Fitting a minibinder to a minor tail protein

This site on a minor tail protein posed two chemical problems at once. One part was a helix rich in alanine and isoleucine, a greasy surface with few polar handles. Beside it lay strands and loops whose charges and backbone groups would need new partners once water was pushed aside. A 76-residue minibinder had to cover both.

Target sequence: MGATSAHQIAICNAIAAAGNTIKPCSGDPGTGTNAANVIASTPASFNTTWPTATDGSGGDAGYAVSQGSAGTLQIPASAVVSHYAIFNGSTYLRGHALDTPITVGGSPVNIDITPKTRYKGGQ

Starting binder: MHEFEFDGKYGNPEVFKLIVYYFDFKESEDLEEKRELLRRMEELLEEMEKKGVDESLIEQMRRKIEEARREMEELS

This is the structural model for those sequences.
Amino acid sequence: MGATSAHQIAICNAIAAAGNTIKPCSGDPGTGTNAANVIASTPASFNTTWPTATDGSGGDAGYAVSQGSAGTLQIPASAVVSHYAIFNGSTYLRGHALDTPITVGGSPVNIDITPKTRYKGGQ
Amino acid sequence: MHEFEFDGKYGNPEVFKLIVYYFDFKESEDLEEKRELLRRMEELLEEMEKKGVDESLIEQMRRKIEEARREMEELS
């Protein structure tokens, strides 16, 4: 059984559909059952909308990709946001590093996070 | 069956494995491979239930398994 573009796209869509709740993290949320380093932001999370996946390009070449809608979270003063975590309800699914970490100064700031889901199968 | 690679760090990999197996099941033309994939999906659902994975995810995965079971009955 081999992976095709259509097969990878279908899987990517289903992986994205497993959860759309995004929370900011001050470090790698890890591979444990629960996410580490979740920041208490305002609001605590946002829900992204995952578009239908397409074939990736550039750094995503070979993957099916869905880039979710951006959401805004207010991050407390003195925090560092380096990652985000994706949830369904209370279930932690996966984490990803931000392209560029954000160091918050003496006052809280709003940040935008644009999450991404991608999948590559064997062939 | 092919090995696959998840991109990123996963906290509850059973969910993603079940999803991948379901689509591999749908694409397979080999009855024995389909039986093995279905068996693996059922094992993953049991693991998800034991871990206390959110009920909405359990229900999503259960529906995939039920669809796969119906297909196997039709292929008998």

All structures and binding changes here were computed, and none was measured in the lab. In each round, a script made substitutions in the incumbent, the best design so far.

Round 1 tried G11S+F16D. The binder's loop residue G11 made a backbone hydrogen bond to target L93, while F16, in its first helix, rested against target I15 and L93. In this variant, the predicted bond with the target was far weaker than in the incumbent. No reliable pose emerged. Burying a charge among hydrocarbons was probably costly, and serine may have crowded the loop.

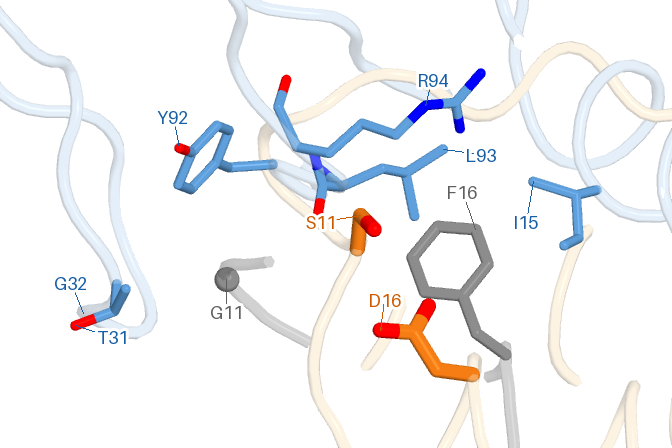
G11S+F16D laid onto the earlier pose near target I15, Y92 and L93, with old side chains gray, new ones orange and target residues blue. These views use one predicted model apiece and draw its polar contacts as dashes; some don't hold up in repeat predictions, and the text doesn't count them.

Round 2 tried F6W+D24S. The binder's loop residue F6 touched target Y119, and D24, in the first helix, hydrogen-bonded to target H7. Afterward, the binder was predicted to hold on about as tightly as the incumbent. Neither new residue kept a steady contact, suggesting that both old ones were dispensable. Ties were not carried forward.

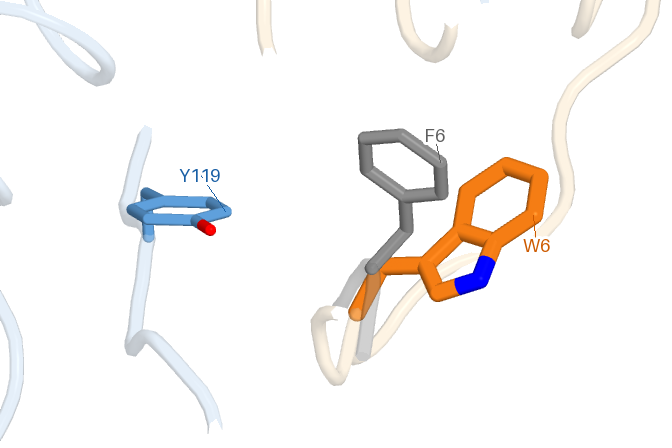
F6W beside target Y119.

Round 3 tried E5R+I19L+K51R+V53Y. Binder I19 lay against target A14 and I15, helix to helix, while the other three only grazed the target. The set likely made a looser binder. L19 kept the same partners, R51 settled against target T33, Y53 met target T91, and R5 had no steady partner. These contacts did not explain the decline.

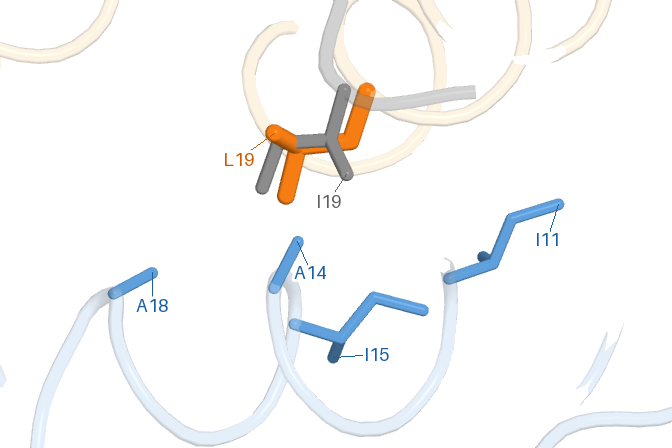
I19L among target I11, A14, I15 and A18.

Round 4 tried D7E+G11A+D24N+L57P. The binder's loop residue D7 formed a salt bridge with target R118, G11 and D24 bonded to target L93 and H7, and L57, in the third helix, touched target A18, N88 and T91. With these changes, the modelled complex weakened greatly and had no dependable pose. Proline may have disrupted the helix, or position 11 may have lacked room for a side chain.

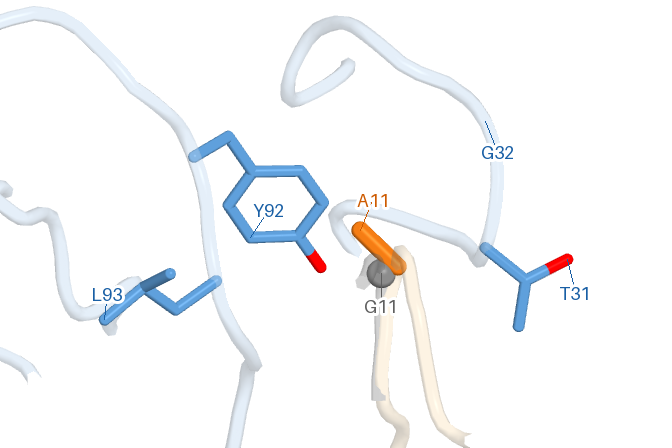
G11A near target T31, G32, Y92 and L93.

Round 5 tried F23Y+D24E. Binder F23 covered A10, I11 and A14 on the target helix, next to D24's bond with target H7. In this variant, predicted binding was about as strong as in the incumbent. Y23 covered the same patch, presumably because it kept the ring, while E24 only brushed target H7.

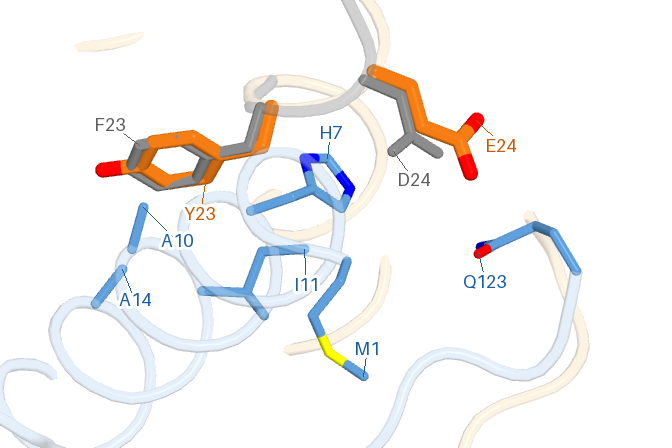
F23Y+D24E beside target H7, A10, I11 and A14.

Round 6 tried H2L+K9E+S56H+Q60F. The binder's loop residue K9 formed a salt bridge with target D28 and a backbone bond with target G95. In the third helix, S56 hydrogen-bonded to target N88 and Q60 grazed target A17, A18 and N88. Binder H2 had no steady partner. The variant was predicted to hold on more loosely. E9 kept the backbone bond but placed a negative charge near target D28, a plausible source of repulsion. H56 and F60 made no lasting contact, and L57 lost target A18 and N88.

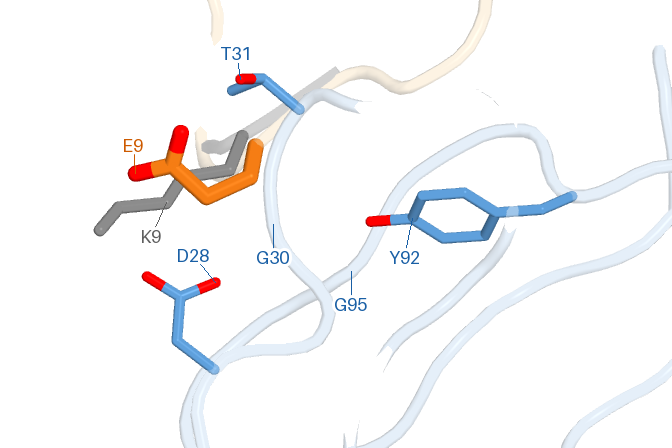
K9E near target D28, T31 and G95.

Round 7 tried H2P+N12K. Binder H2 was unengaged, and loop residue N12 hydrogen-bonded to the backbone of target Y92. The pair likely left the binder neither tighter nor looser. P2 brushed the target's chain ends, and K12 added bonds to target T33 and L93. Losses elsewhere, at binder D54, S56 and L57, may have offset those gains.

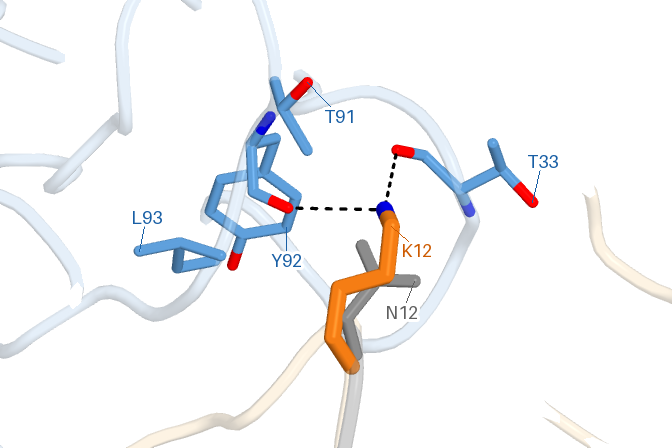
N12K beside target T33, Y92 and L93.

Round 8 tried F23Y+Q60F, changing the ring over target A10, I11 and A14 and the glutamine skimming target A17, A18 and N88. The modelled complex weakened. Y23 kept its patch, F60 found no steady partner, and S56 lost its bond to target N88. Since F23Y had been tolerated in round 5, Q60F was the likelier cause.

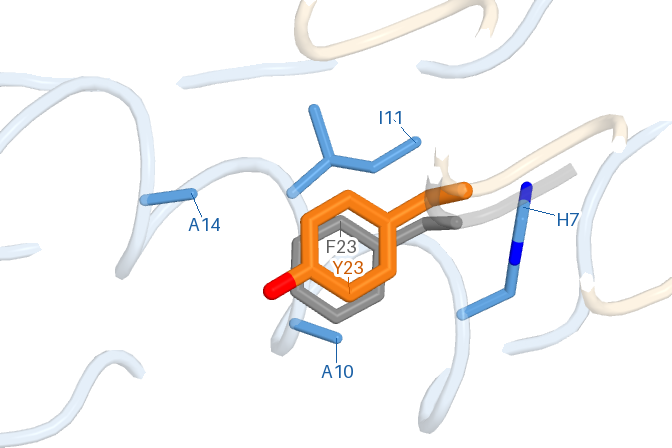
F23Y near target H7, A10, I11 and A14.

Round 9 tried D7E+D24E+E27D+K51T. Binder D7 paired with target R118, D24 and E27 both met target H7, and K51, in the second helix, grazed target T33. In this variant, the computed bond was about as strong as in the incumbent. E7 preserved the salt bridge and hydrogen-bonded to target Y63, E24 and D27 hardly reached target H7, and T51 lost touch. Either acid apparently suited position 7.

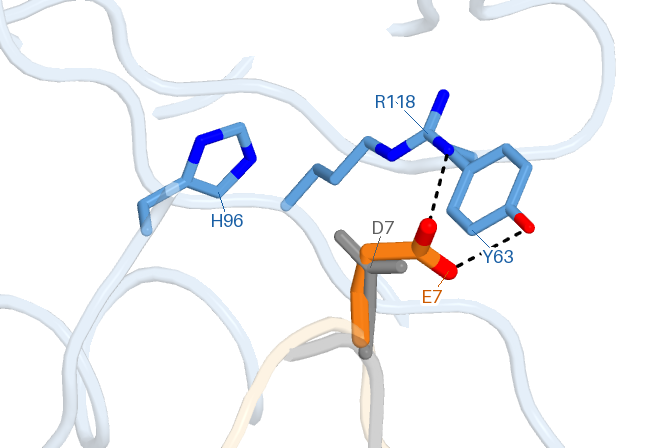
D7E with target Y63, H96 and R118.

Round 10 tried M1Q+E27F+E47M+D54S. In the binder's first helix, E27 leaned on target H7, while loop residue D54 made a backbone hydrogen bond to target T91. Binder M1 and E47 had no steady contacts. After these substitutions, the binder was predicted to hold on more tightly, and it became the incumbent.

F27 lay against target A6 and H7, and S54 kept the bond to target T91 while adding one to target N88. Q1 and M47 stayed unengaged, but binder E3 and E5 gained backbone bonds to target G122 and K120. A ring plausibly suited the alanine-rich helix, and a small hydroxyl the polar strand edge, though no single substitution could be credited.

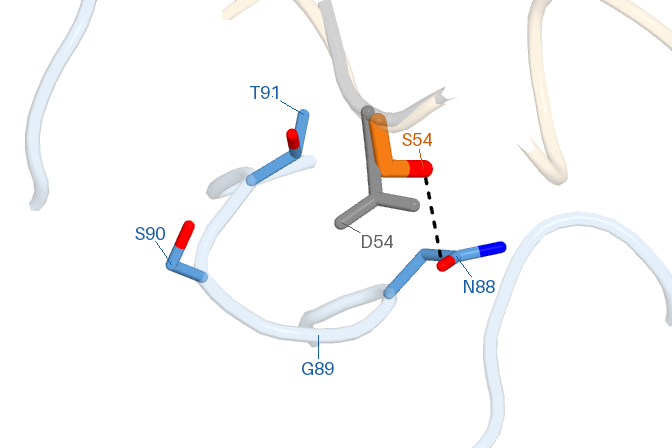
D54S beside target N88, G89, S90 and T91.

Round 11 tried F4Y+K9Y on that new incumbent. The binder's loop residue F4 touched target Y119, and K9 paired with target D28. Binding was expected to be neither tighter nor looser. Y4 kept its partner, and Y9 rested on target D28, P29 and H83 while retaining the backbone bond to target G95. The salt bridge therefore seemed replaceable.

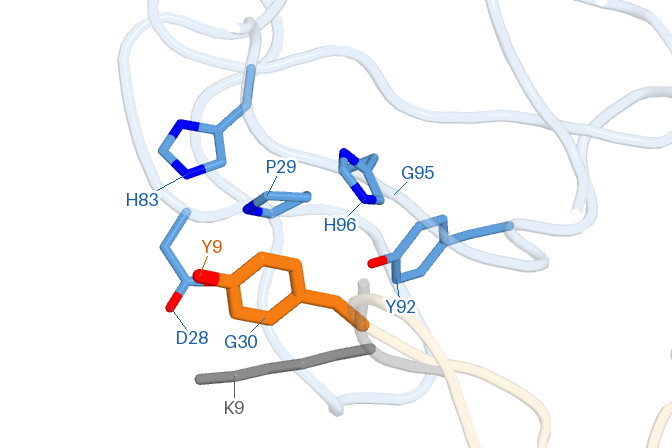
K9Y among target D28, P29, H83 and G95.

Round 12 tried K9E+N12W. Binder K9 paired with target D28, and N12 now bonded to the backbones of target T33 and Y92. Owing to the pair, the modelled complex weakened. W12 lay on target T33 and L93 and kept the bond to target Y92, but binder V53 and S54 lost their contacts. E9 again faced a like charge, which fitted repulsion without proving it.

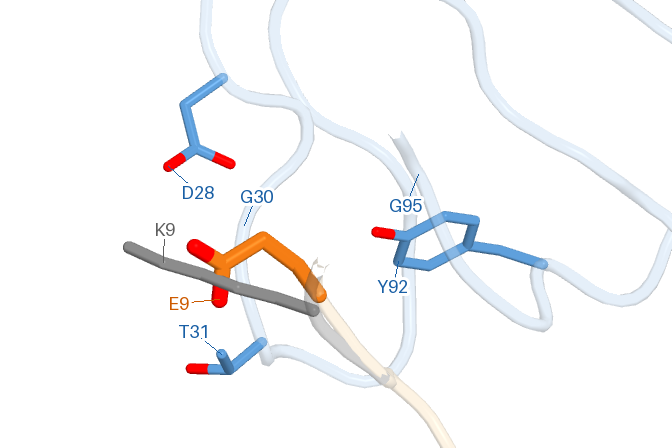
K9E beside target D28, G30, T31 and G95.

Round 13 tried E3Y+D7L+D24L+F27S. Binder E3 made a backbone bond with target G122, D7 engaged target H96 and R118, D24 bonded to target H7, and F27 covered target A6 and H7. In this variant, predicted binding was far weaker, with no trustworthy pose. Removing a salt bridge and an aromatic contact together may have been too much.

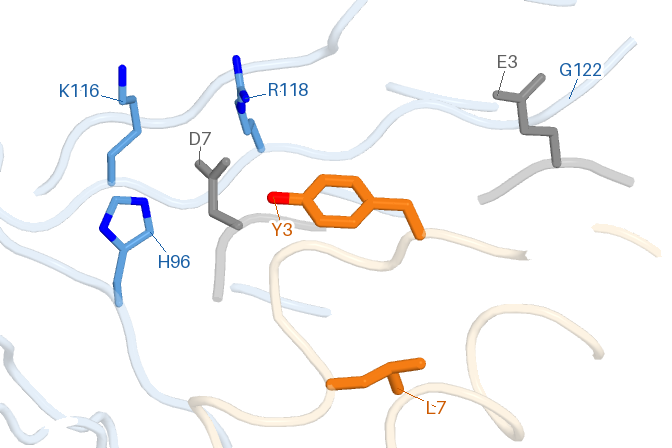
D7L+E3Y laid onto the earlier pose near target H96, K116, R118 and G122.

Round 14 tried F23R+S54Y. Binder F23 covered target A10, I11 and A14, and S54 bonded to target N88 and T91. Afterward, the binder was predicted to hold on far more loosely. R23 touched only target I11, and Y54 traded the hydrogen bonds for contact with target T91 and L93. Arginine's charge probably suited the nonpolar patch poorly, though the bulky tyrosine could also have contributed.

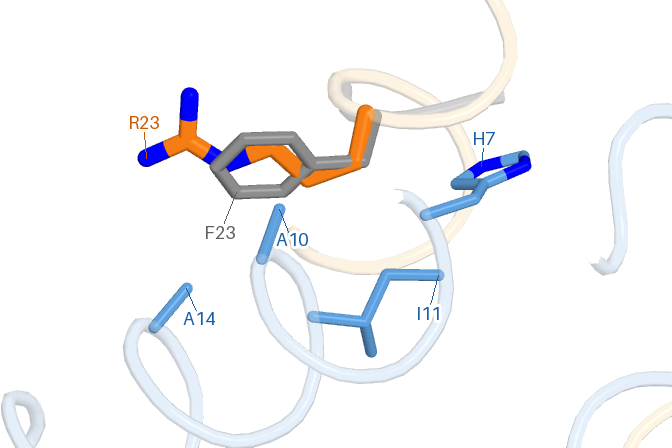
F23R near target H7, A10, I11 and A14.

Round 15 tried V20S+F27V+S56A+L57A. In the binder's first helix, V20 touched target Y119 and F27 covered target A6 and H7. In the third, S56 and L57 gathered around target N88. The set likely made a much looser binder, and it could not be placed with confidence. Trimming side chains on both helices probably removed too much contact surface.

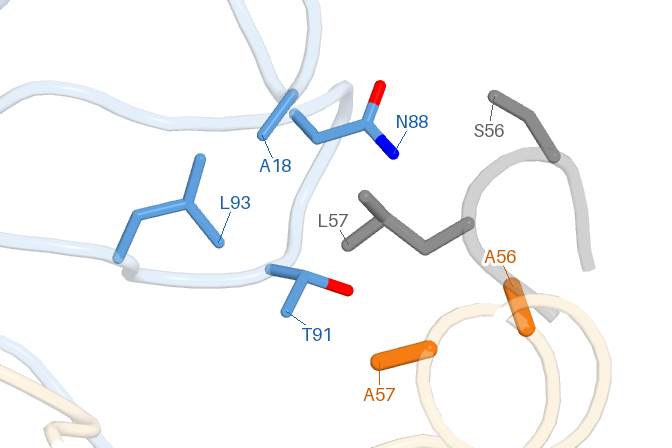
L57A+S56A near target A18, N88, T91 and L93.

Round 16 tried E5K+K9R+F23I+K51T. Binder E5 bonded to target Y63 and K120, K9 paired with target D28, F23 covered the target's nonpolar helix face, and K51 grazed target T33. The modelled complex stayed about as firm as before. R9 kept the salt bridge and I23 still covered target A10, I11 and A14, suggesting that a ring was optional there. K5 touched target G122 instead, and T51 had no steady partner.

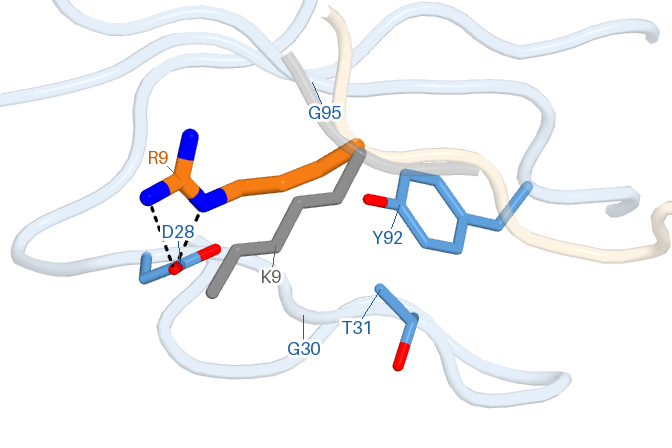
K9R beside target D28, T31 and G95.

Round 17 tried K9P+K64M. Binder K9 touched target D28 and T31 and bonded to the backbone of target G95, while K64, in the third helix, grazed target A14. In this variant, the predicted bond was stronger than in the incumbent, and both substitutions were kept. P9 gave up the salt bridge but nestled against target P29, G30 and G95 with the backbone bond intact. M64 still only skimmed target A14. Proline may have stiffened the loop in a fitting shape, though its effect was not isolated.

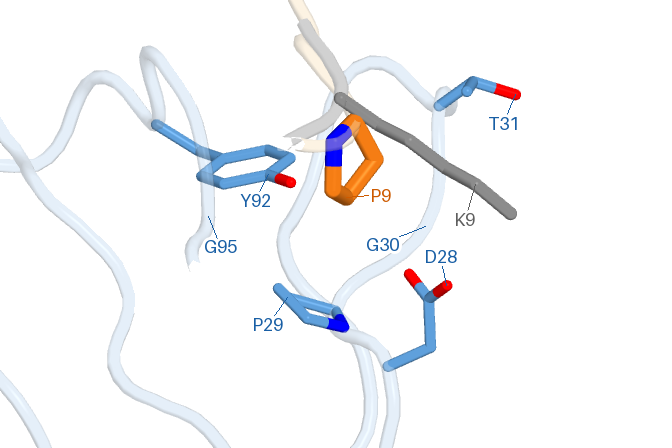
K9P among target D28, P29, G30 and G95.

That variant was the best design overall. It carried M1Q+K9P+E27F+E47M+D54S+K64M and was predicted to bind far better than the starting design.

Final binder: QHEFEFDGPYGNPEVFKLIVYYFDFKFSEDLEEKRELLRRMEELLEMMEKKGVSESLIEQMRRMIEEARREMEELS

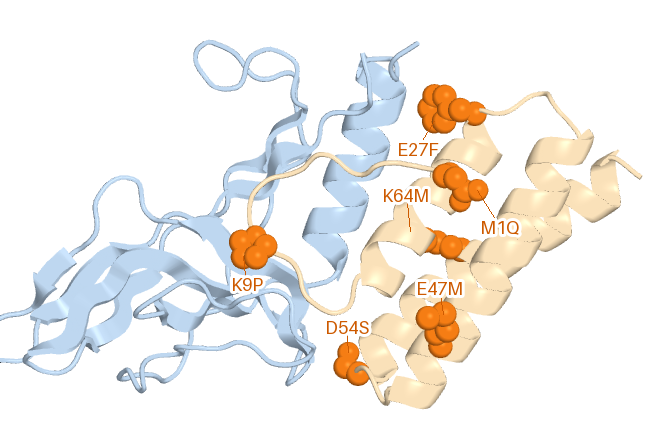
The whole final complex, with the target pale blue, the binder pale orange and side chains that differ from the start as orange spheres.

Taken together, the predictions favored a binder with three points of attachment. Its opening loop followed the target's strands, with an acid at position 7 facing target R118, backbone bonds from positions 9 and 11 to target G95 and L93, and proline at 9 in the best design. Its first helix presented hydrophobic side chains at 16, 19, 23 and 27 to the target helix, with phenylalanine, tyrosine or isoleucine all acceptable at 23. Near its third helix, serines at 54 and 56 and leucine at 57 met the area around target N88 and T91.

Because substitutions always came in groups, the warnings were inferences. The predictions disfavored designs with a charge at binder position 16 or 23, an acid at 9, a side chain at 11, phenylalanine at 60, or proline or alanine at 57, as well as designs that gave up several anchoring contacts at once.